# Reading a Helical Binder Against a Repressor Protein, One Change at a Time

A single glutamate stands out in the patch this binder covers: it is the only charged side chain in a site otherwise made of leucines, alanines, a valine and a few small or polar residues. The target is a repressor protein from an unclassified Psychromonas, and the chain shown may be one domain of it.

Target sequence: MLSIQIFEPSMCCSSGICGADIDPLLLAFSADVKWLSTQNITLERFNLAQQALDFAQTSNVSSFLEKHGVEGLPVLLVNTEIVLKGRYPTRQELASWCALTCSSSEVISPVKSSCCGA

Starting binder sequence: NKEQDAIIRLVMILVRAAAESKDRERGIRLIIRIVINSYIQLGGDLRLLYRILRRLRRLRRRNRGKNRALVIVIIRLERILRIIARIFRRAQHQ

The two are predicted to dock like this:
Amino acid sequence: MLSIQIFEPSMCCSSGICGADIDPLLLAFSADVKWLSTQNITLERFNLAQQALDFAQTSNVSSFLEKHGVEGLPVLLVNTEIVLKGRYPTRQELASWCALTCSSSEVISPVKSSCCGA
Amino acid sequence: NKEQDAIIRLVMILVRAAAESKDRERGIRLIIRIVINSYIQLGGDLRLLYRILRRLRRLRRRNRGKNRALVIVIIRLERILRIIARIFRRAQHQ
Repeated sequence: MLSIQIFEPSMCCSSGICGADIDPLLLAFSADVKWLSTQNITLERFNLAQQALDFAQTSNVSSFLEKHGVEGLPVLLVNTEIVLKGRYPTRQELASWCALTCSSSEVISPVKSSCCGA
Repeated sequence: NKEQDAIIRLVMILVRAAAESKDRERGIRLIIRIVINSYIQLGGDLRLLYRILRRLRRLRRRNRGKNRALVIVIIRLERILRIIARIFRRAQHQ
């Protein structure tokens, strides 16, 4: 089972829209998360201010924070391993990680697209 | 309990991070939000707040005359968290 988790810095909201402020990178990432959902892949998002317990109980994330501080966020975990630090992934990177876990899928659609396709 | 222990450890990590940050006030506001949200999430146990305050006092005393930035962050947090604890205590007695 593929596990994709992102531990994000504290923001007004996880959508990338905080009142009048719009962060295009966060909007693009939110769209990519929704795209993964259409591929039956759930990327879990943890906000430091709202999900502090999840940070505290994930030892490699809390150790990362101790070493690099909050400025090192976000961190992205695939199958409990940190694969990306300090920036959000591109759709291509997300697709690549998904392809690694989908290579042996038993539930095969006649369509050649994998969990990484458009 | 184990959840409180984990939150307290995280808070202490963030206190040190705030002292080393270019924007100490942002770090302090983050810590306050985490404490408030964790207090609510863990069932409104004032012992969480009192335990954090004890750890902050101990850390402040160890760093007196040594790490000014850290001491400033701790004093600010102690002041704010004591006010918050009084508010929550009052709400529990209503």

Everything here about structure and binding is a model's reasonable guess; nothing has been measured, and whether any design really binds is unknown.

The glutamate is Glu66 of the target. In the starting model, the binder's helix 1 lays Ile13 against Glu66 and Leu65, while Glu3, Ala6, Ile7 and Leu10 cover target residues Ala52, Leu53 and Ala56. Helix 2 brings Leu30 and Ile34 to Leu48, Ala49 and Ala52. Its Arg33 hydrogen-bonds to Ser10, and its Asn37 to the backbone of Ala49.

Each step below alters the running best, and its changes are kept only if the new design is predicted to bind better.

## A6V and N37L

Q: True or false: the A6V, N37L variant would outperform the running best in binding the target.

A: False; it is predicted to underperform by a wide margin, so neither change is kept. In helix 1, Ala6 sits against the target's Ala56. In helix 2, the Asn37 side chain hydrogen-bonds to the backbone of Ala49. The variant's pose is too uncertain to read new contacts. Leucine's side chain cannot hydrogen-bond, which may be part of the cost, but A6V changes alongside it.

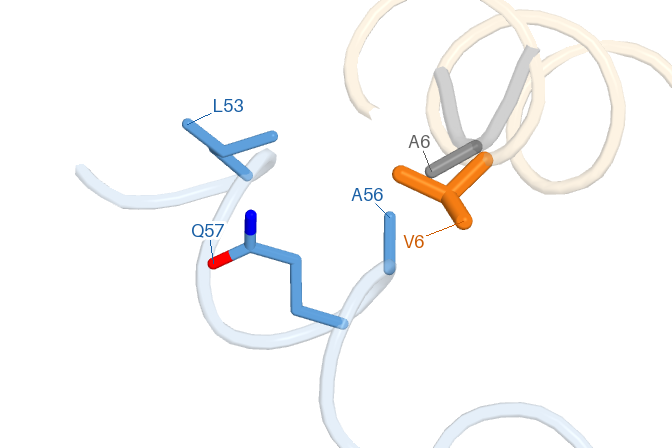
A6V in close-up, with the old side chain gray, the new one orange, and target residues Leu53, Ala56 and Gln57 blue. Throughout, dashed lines are the polar contacts of just the one model drawn; the text counts only contacts that most of the models share.

## L10I and I13A

Q: Tell me whether L10I with I13A affects how the binder binds the target.

A: It seems to: predicted binding weakens greatly, and the running best stays. Both residues are in helix 1. Leu10 covers the target's Ala52 and Ala56, and Ile13 covers Leu65 and Glu66. No dependable new contacts can be read. Alanine is much smaller than isoleucine, so it may leave its spot underfilled, though the two changes cannot be separated.

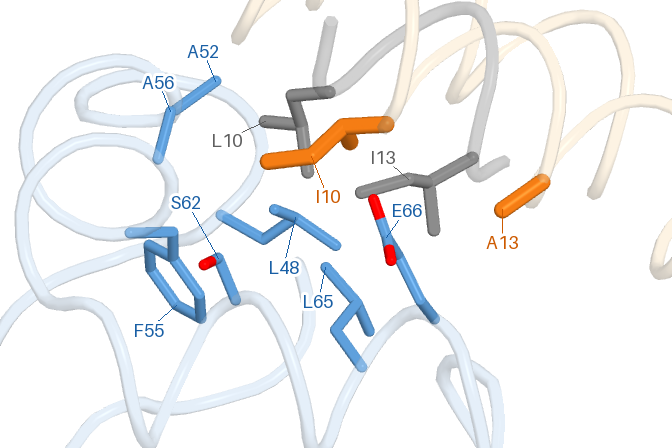
L10I and I13A in close-up, beside target residues Ala52, Ala56, Leu65 and Glu66.

## E3K, S21N and L42V

Q: Does binding survive E3K, S21N and L42V intact?

A: No, it is predicted to weaken sharply, and all three changes are dropped. Glu3, in helix 1, rests on the target's Leu53. Ser21, in a loop, only grazes Glu71, and Leu42, in helix 2, has slight contact with Leu53. With the new pose unresolved, the contacts don't explain so large a loss or say which change causes it.

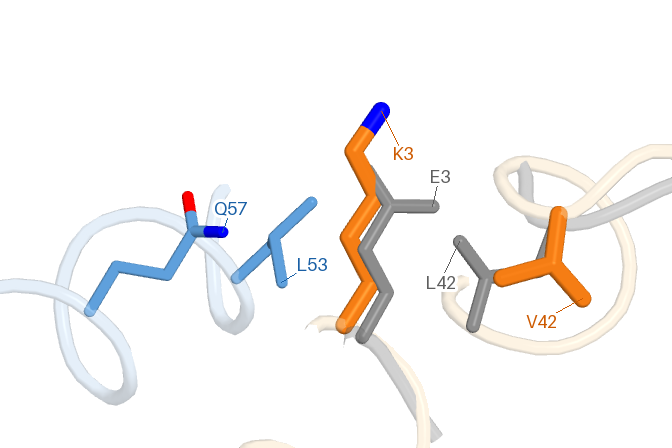
E3K and L42V in close-up, with target residues Leu53 and Gln57.

## I8A and A17L

Q: I would be grateful to learn whether the I8A, A17L variant is expected to keep, gain or lose binding to the target.

A: It is likely to gain binding, and both changes join the running best. Ile8, in helix 1, has no steady target contact, and neither does its alanine replacement. Further along that helix, Ala17 just reaches the target's Gly69, whereas Leu17 settles against it. Arg16 also gains a salt bridge with Glu66, while Ile13 lets go of Leu65. Leucine's larger side chain may cover more of the target here, but I8A comes with it, so the credit stays shared.

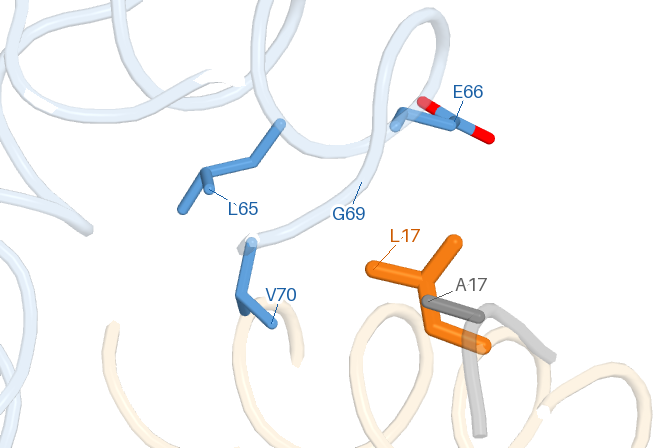
A17L in close-up, near target residues Leu65, Glu66, Gly69 and Val70.

## I7L, I34V and L42N

Q: True or false: the I7L, I34V, L42N variant would outperform the running best in binding the target.

A: False; the two are predicted to tie, and the running best stays. Leu7, in helix 1, covers the target's Ala52 and Leu53 just as Ile7 does. In helix 2, the smaller Val34 has only light contact with Leu48, Ala49 and Ala52, where Ile34 sits firmly on Leu48 and Ala52. Asn42 gives up Leu42's slight touch on Leu53, and Ala6 loses Ala56. Why this thinner interface costs nothing overall is not clear from the contacts.

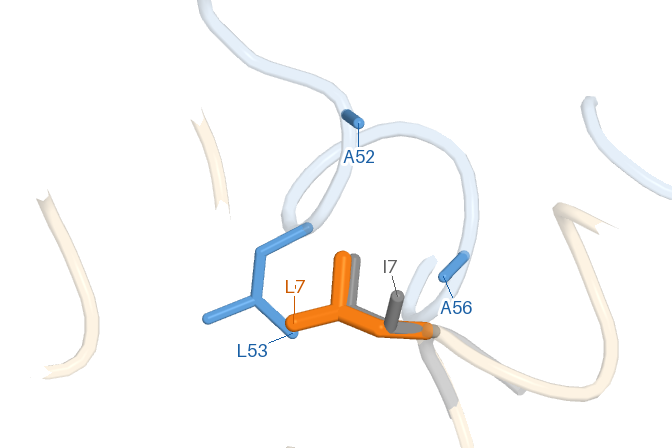
I7L in close-up, with target residues Ala52, Leu53 and Ala56.

## A6P and L14Q

Q: Tell me whether A6P with L14Q affects how the binder binds the target.

A: It seems to: predicted binding weakens by a large amount, and neither change is kept. Both positions are in helix 1, Ala6 against the target's Ala56 and Leu14 lightly touching Val70. The variant's placement is too unsure to show what replaces them. Glutamine is more polar than leucine and probably suits nonpolar Val70 less well, but A6P may matter as much.

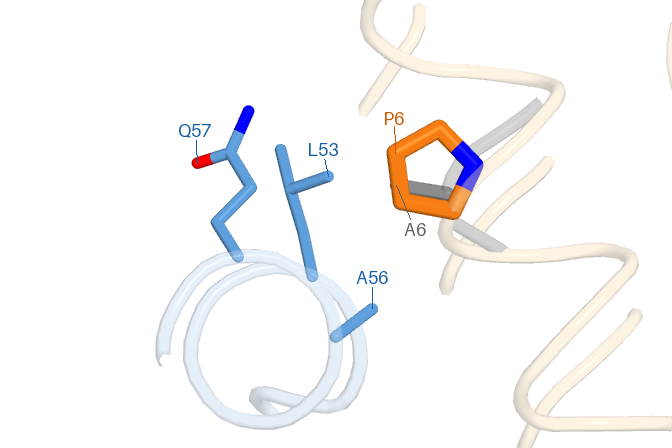
A6P in close-up, beside target residues Leu53, Ala56 and Gln57.

## E3R and I7L

Q: Does binding survive E3R and I7L intact?

A: Yes, intact: the prediction is a tie, so the running best stays as it is. Both changes are in helix 1. Glu3 rests on the target's Leu53, while Arg3 shifts to Gln57. Leu7 keeps Leu53 but loses Ile7's contact with Ala52. Meanwhile Leu42, in helix 2, firms up against Leu53. These gains and losses may simply offset one another.

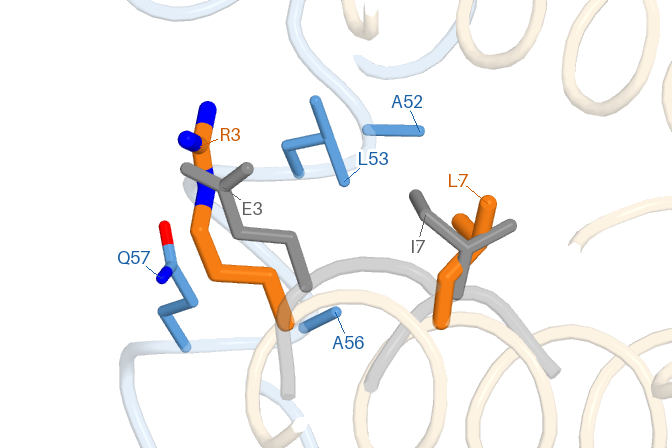
E3R and I7L in close-up, with target residues Ala52, Leu53, Ala56 and Gln57.

## E3N and L42E

Q: I would be grateful to learn whether the E3N, L42E variant is expected to keep, gain or lose binding to the target.

A: It is likely to keep it, with no predicted advantage, so the running best is unchanged. In helix 1, Asn3 stays on the target's Leu53, as Glu3 does, and adds a hydrogen bond to Gln57. In helix 2, Glu42 touches Leu53 as lightly as Leu42 does. Elsewhere, Ile34 gains Ala49, but Ala6 loses Ala56, Ile7 loses Ala52, and the Arg16 salt bridge with Glu66 disappears. The new hydrogen bond may help balance those losses.

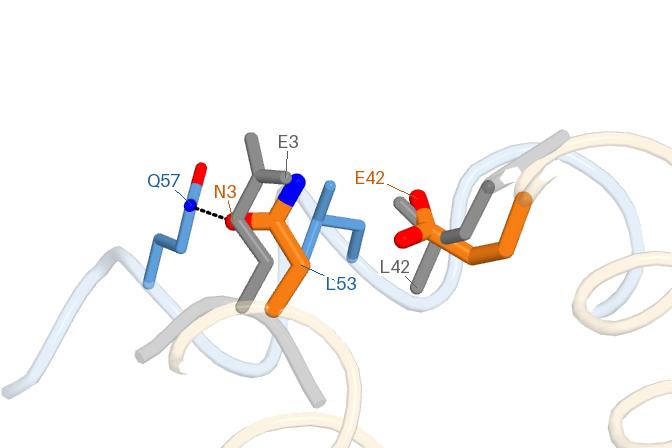
E3N and L42E in close-up, around target residues Leu53 and Gln57.

## E3R, I7L and G27M

Q: True or false: the E3R, I7L, G27M variant would outperform the running best in binding the target.

A: True; it is predicted to outperform it, and all three changes are carried forward. Arg3 stays on the target's Leu53, as Glu3 does, and Leu7 keeps Ile7's contacts with Ala52 and Leu53. The new contact is in helix 2, where Gly27 has no steady partner but Met27 reaches Val70. E3R and I7L alone only tie with this same running best, so the predicted gain points to G27M. Glycine has no side chain to offer, and methionine's long, nonpolar one probably suits valine.

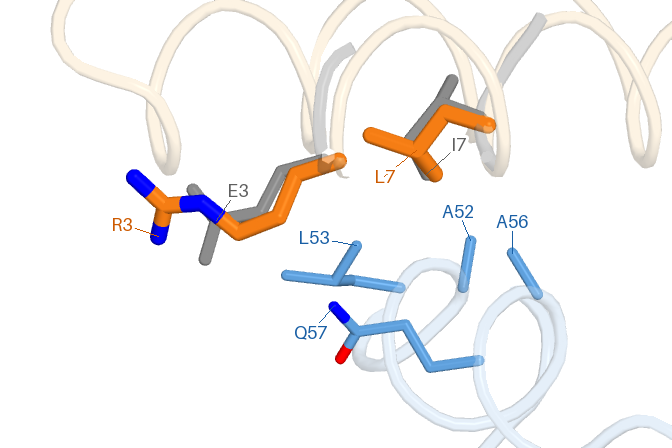
E3R and I7L in close-up, with target residues Ala52, Leu53, Ala56 and Gln57.

## L10V and L14T

Q: Tell me whether L10V with L14T affects how the binder binds the target.

A: It seems to: binding is predicted to weaken greatly, and the running best stays. In helix 1, Leu10 covers the target's Ala52 and Ala56, and Leu14 brushes Val70. What the new side chains do is lost in an unreliable pose. Threonine is smaller and more polar than leucine, which may suit Val70 poorly, though L10V could share the blame.

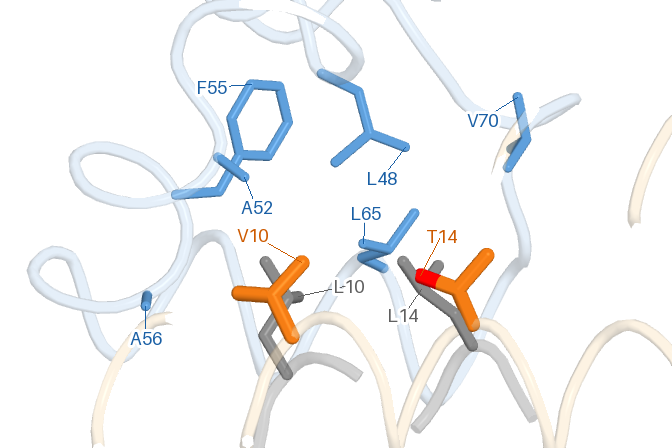
L10V and L14T in close-up, near target residues Ala52, Ala56, Leu65 and Val70.

## R3Y, I13H and M27L

Q: Does binding survive R3Y, I13H and M27L intact?

A: No, the prediction is a large loss, and none of the three is kept. In helix 1, Arg3 sits on the target's Leu53 and Ile13 on Glu66. In helix 2, Met27 sits on Val70. All three contacts are put in play at once, and the model gives no trustworthy replacement for any of them, so the cause stays open.

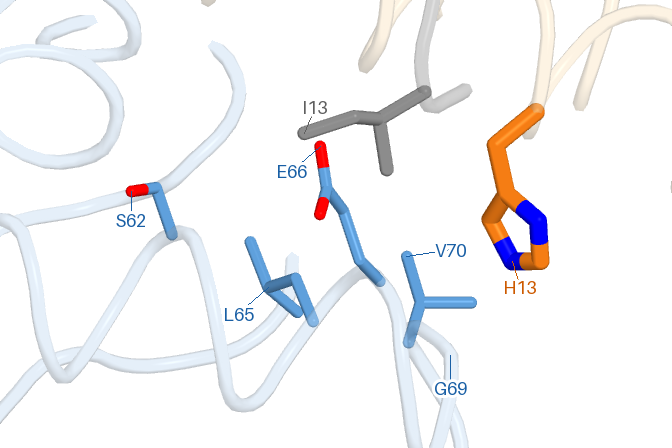
I13H in close-up, beside target residues Leu65, Glu66, Gly69 and Val70.

## R26G and M27F

Q: I would be grateful to learn whether the R26G, M27F variant is expected to keep, gain or lose binding to the target.

A: It is likely to keep it: the two designs are predicted to tie, and the running best stays. These neighbors are in helix 2. Position 26 has no steady target contact as arginine or as glycine. At position 27, phenylalanine rests on the target's Val70 just as methionine does. Both are large and nonpolar, which may be why the swap is tolerated.

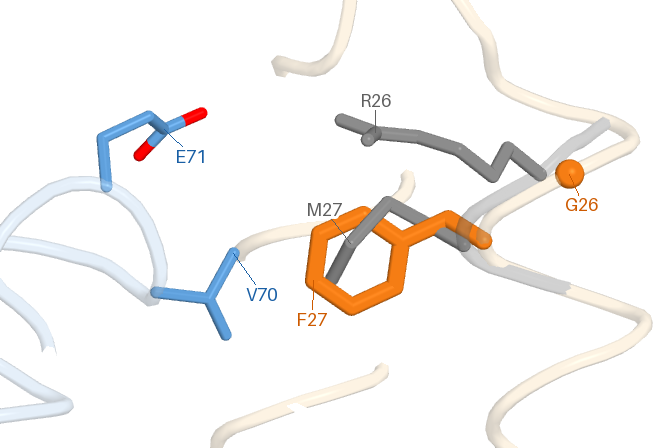
R26G and M27F in close-up, with target residues Val70 and Glu71.

## E20K and I40R

Q: True or false: the E20K, I40R variant would outperform the running best in binding the target.

A: True; it is predicted to outperform it, and both changes are carried forward. Yet neither position, one in helix 1 and the other in helix 2, has a steady target contact before or after the change. The contacts therefore don't explain the gain, and nothing separates one change from the other.

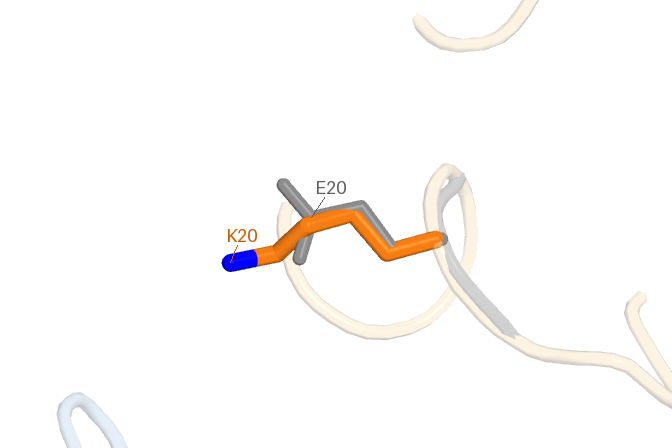
E20K in close-up, where no target residue is near enough to be drawn.

## L14E and Q41L

Q: Tell me whether L14E with Q41L affects how the binder binds the target.

A: It seems to: predicted binding falls steeply, and neither change is kept. In helix 1, Leu14 lightly touches the target's Val70, and Glu14 lightly touches Leu48, Leu65 and Val70. In helix 2, the Gln41 side chain hydrogen-bonds to the backbone of Gln50; Leu41 loses that bond and rests on Leu53 instead. A negative charge among three nonpolar residues is a plausible problem, but the lost hydrogen bond may count too.

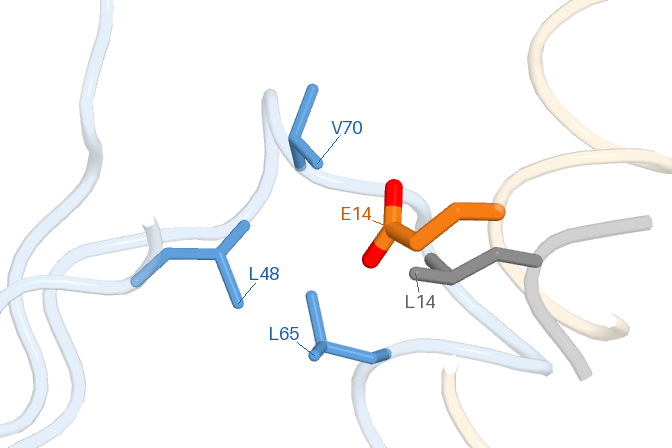
L14E in close-up, among target residues Leu48, Leu65 and Val70.

## L30V and I34R

Q: Does binding survive L30V and I34R intact?

A: No, it is predicted to weaken greatly, and the running best stays. Both residues are in helix 2, Leu30 against the target's Ala49 and Ile34 against Leu48 and Ala52. The new arrangement cannot be read with confidence. Arginine's charge probably fits poorly beside leucine and alanine, although L30V may contribute.

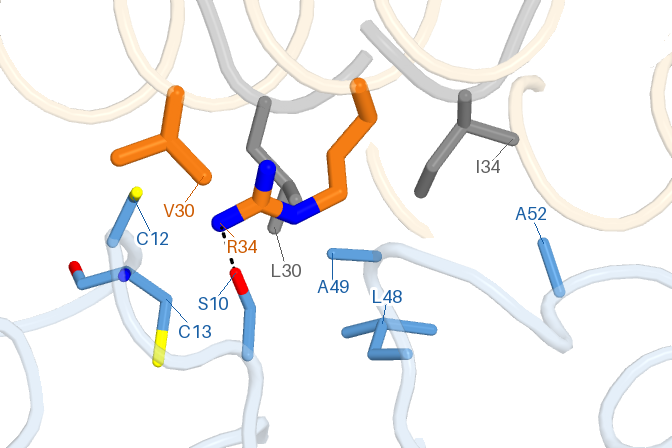
L30V and I34R in close-up, around target residues Ser10, Leu48, Ala49 and Ala52.

## A6E and L14R

Q: I would be grateful to learn whether the A6E, L14R variant is expected to keep, gain or lose binding to the target.

A: It is likely to lose binding, and by a large margin, so both changes are dropped. In helix 1, Ala6 lies on the target's Ala56 and Leu14 skims Val70. No settled pose shows where the new side chains go. Each change puts a charge beside a nonpolar target residue, a likely mismatch, but their effects cannot be told apart.

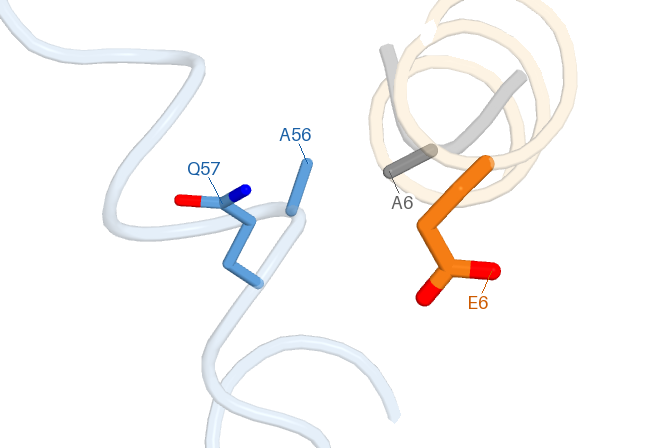
A6E in close-up, laid onto the earlier design's pose, with target residues Ala56 and Gln57.

## L14F and R33L

Q: True or false: the L14F, R33L variant would outperform the running best in binding the target.

A: False; it is predicted to underperform, plainly though not drastically, and the running best stays. In helix 1, Phe14 sits firmly on the target's Leu48, Leu65 and Val70, where Leu14 only brushes Val70. In helix 2, Arg33 lightly touches Ser10, Ala49 and Gln50, while Leu33 settles on Ala49. Both new side chains make firmer contact, so the contacts don't explain the loss.

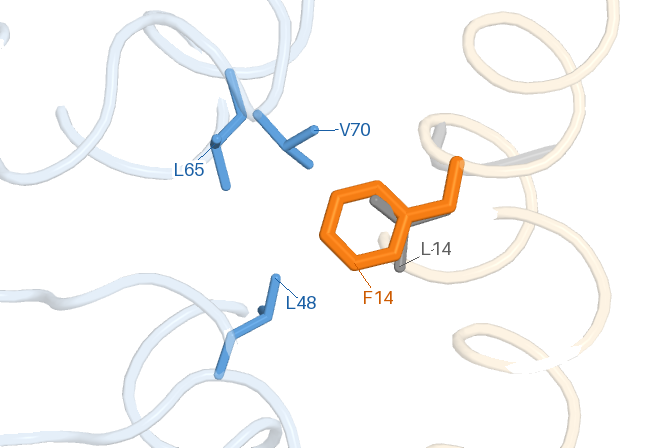
L14F in close-up, with target residues Leu48, Leu65 and Val70.

## The design that comes out on top

The overall best is the running best that gained E20K and I40R. It also carries I8A, A17L, E3R, I7L and G27M, and its predicted advantage over the starting design is large.

Final binder sequence: NKRQDALARLVMILVRLAAKSKDRERMIRLIIRIVINSYRQLGGDLRLLYRILRRLRRLRRRNRGKNRALVIVIIRLERILRIIARIFRRAQHQ

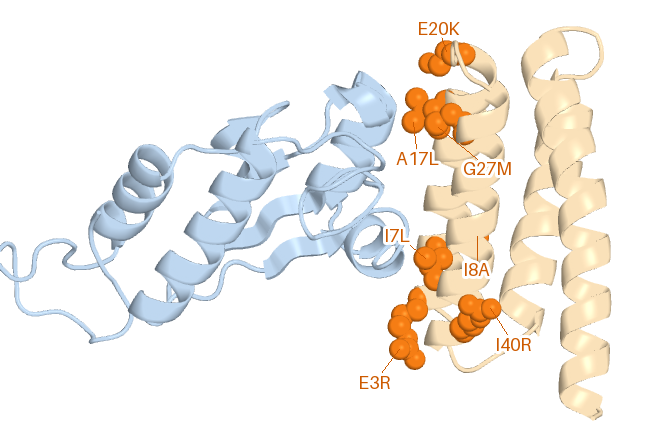
The whole final complex, with the target pale blue, the binder pale orange, and the side chains that differ from the start shown as orange spheres.

## What this target wants from a binder

The predictions favor a mostly nonpolar face on helix 1. Leu7, Leu10 and Ala6 cover the target's Ala52, Leu53 and Ala56, Ile13 meets Glu66, and Leu17 reaches Gly69. Position 7 accepts isoleucine or leucine. Positions 6, 10 and 13 are best left alone, since every replacement tried there belongs to a losing pair or trio, though none is tested by itself.

Leucine at position 14 is the most consistent preference. Glutamine, threonine, glutamate, arginine and phenylalanine all appear in losing designs, always with a second change. Polar or charged side chains look unsuitable there, and phenylalanine shows that firmer contact does not guarantee better predicted binding.

On helix 2, the clearest lesson is a long, nonpolar side chain at position 27 to meet Val70. Methionine has the best support and phenylalanine ties with it; leucine appears only in a losing trio. Leu30 is worth keeping, and position 34 should stay nonpolar: valine is tolerated in a tie, while arginine falls in a losing pair. Asn37 and Gln41 are worth keeping for their hydrogen bonds to the backbones of Ala49 and Gln50, as leucine at either place accompanies a large predicted loss.

The edge of the site is more forgiving. Position 3 takes glutamate, arginine or asparagine without clear cost, and position 42 takes asparagine or glutamate. The benefit of E20K with I40R remains unexplained, a reminder that predicted gains can arise away from the contacts.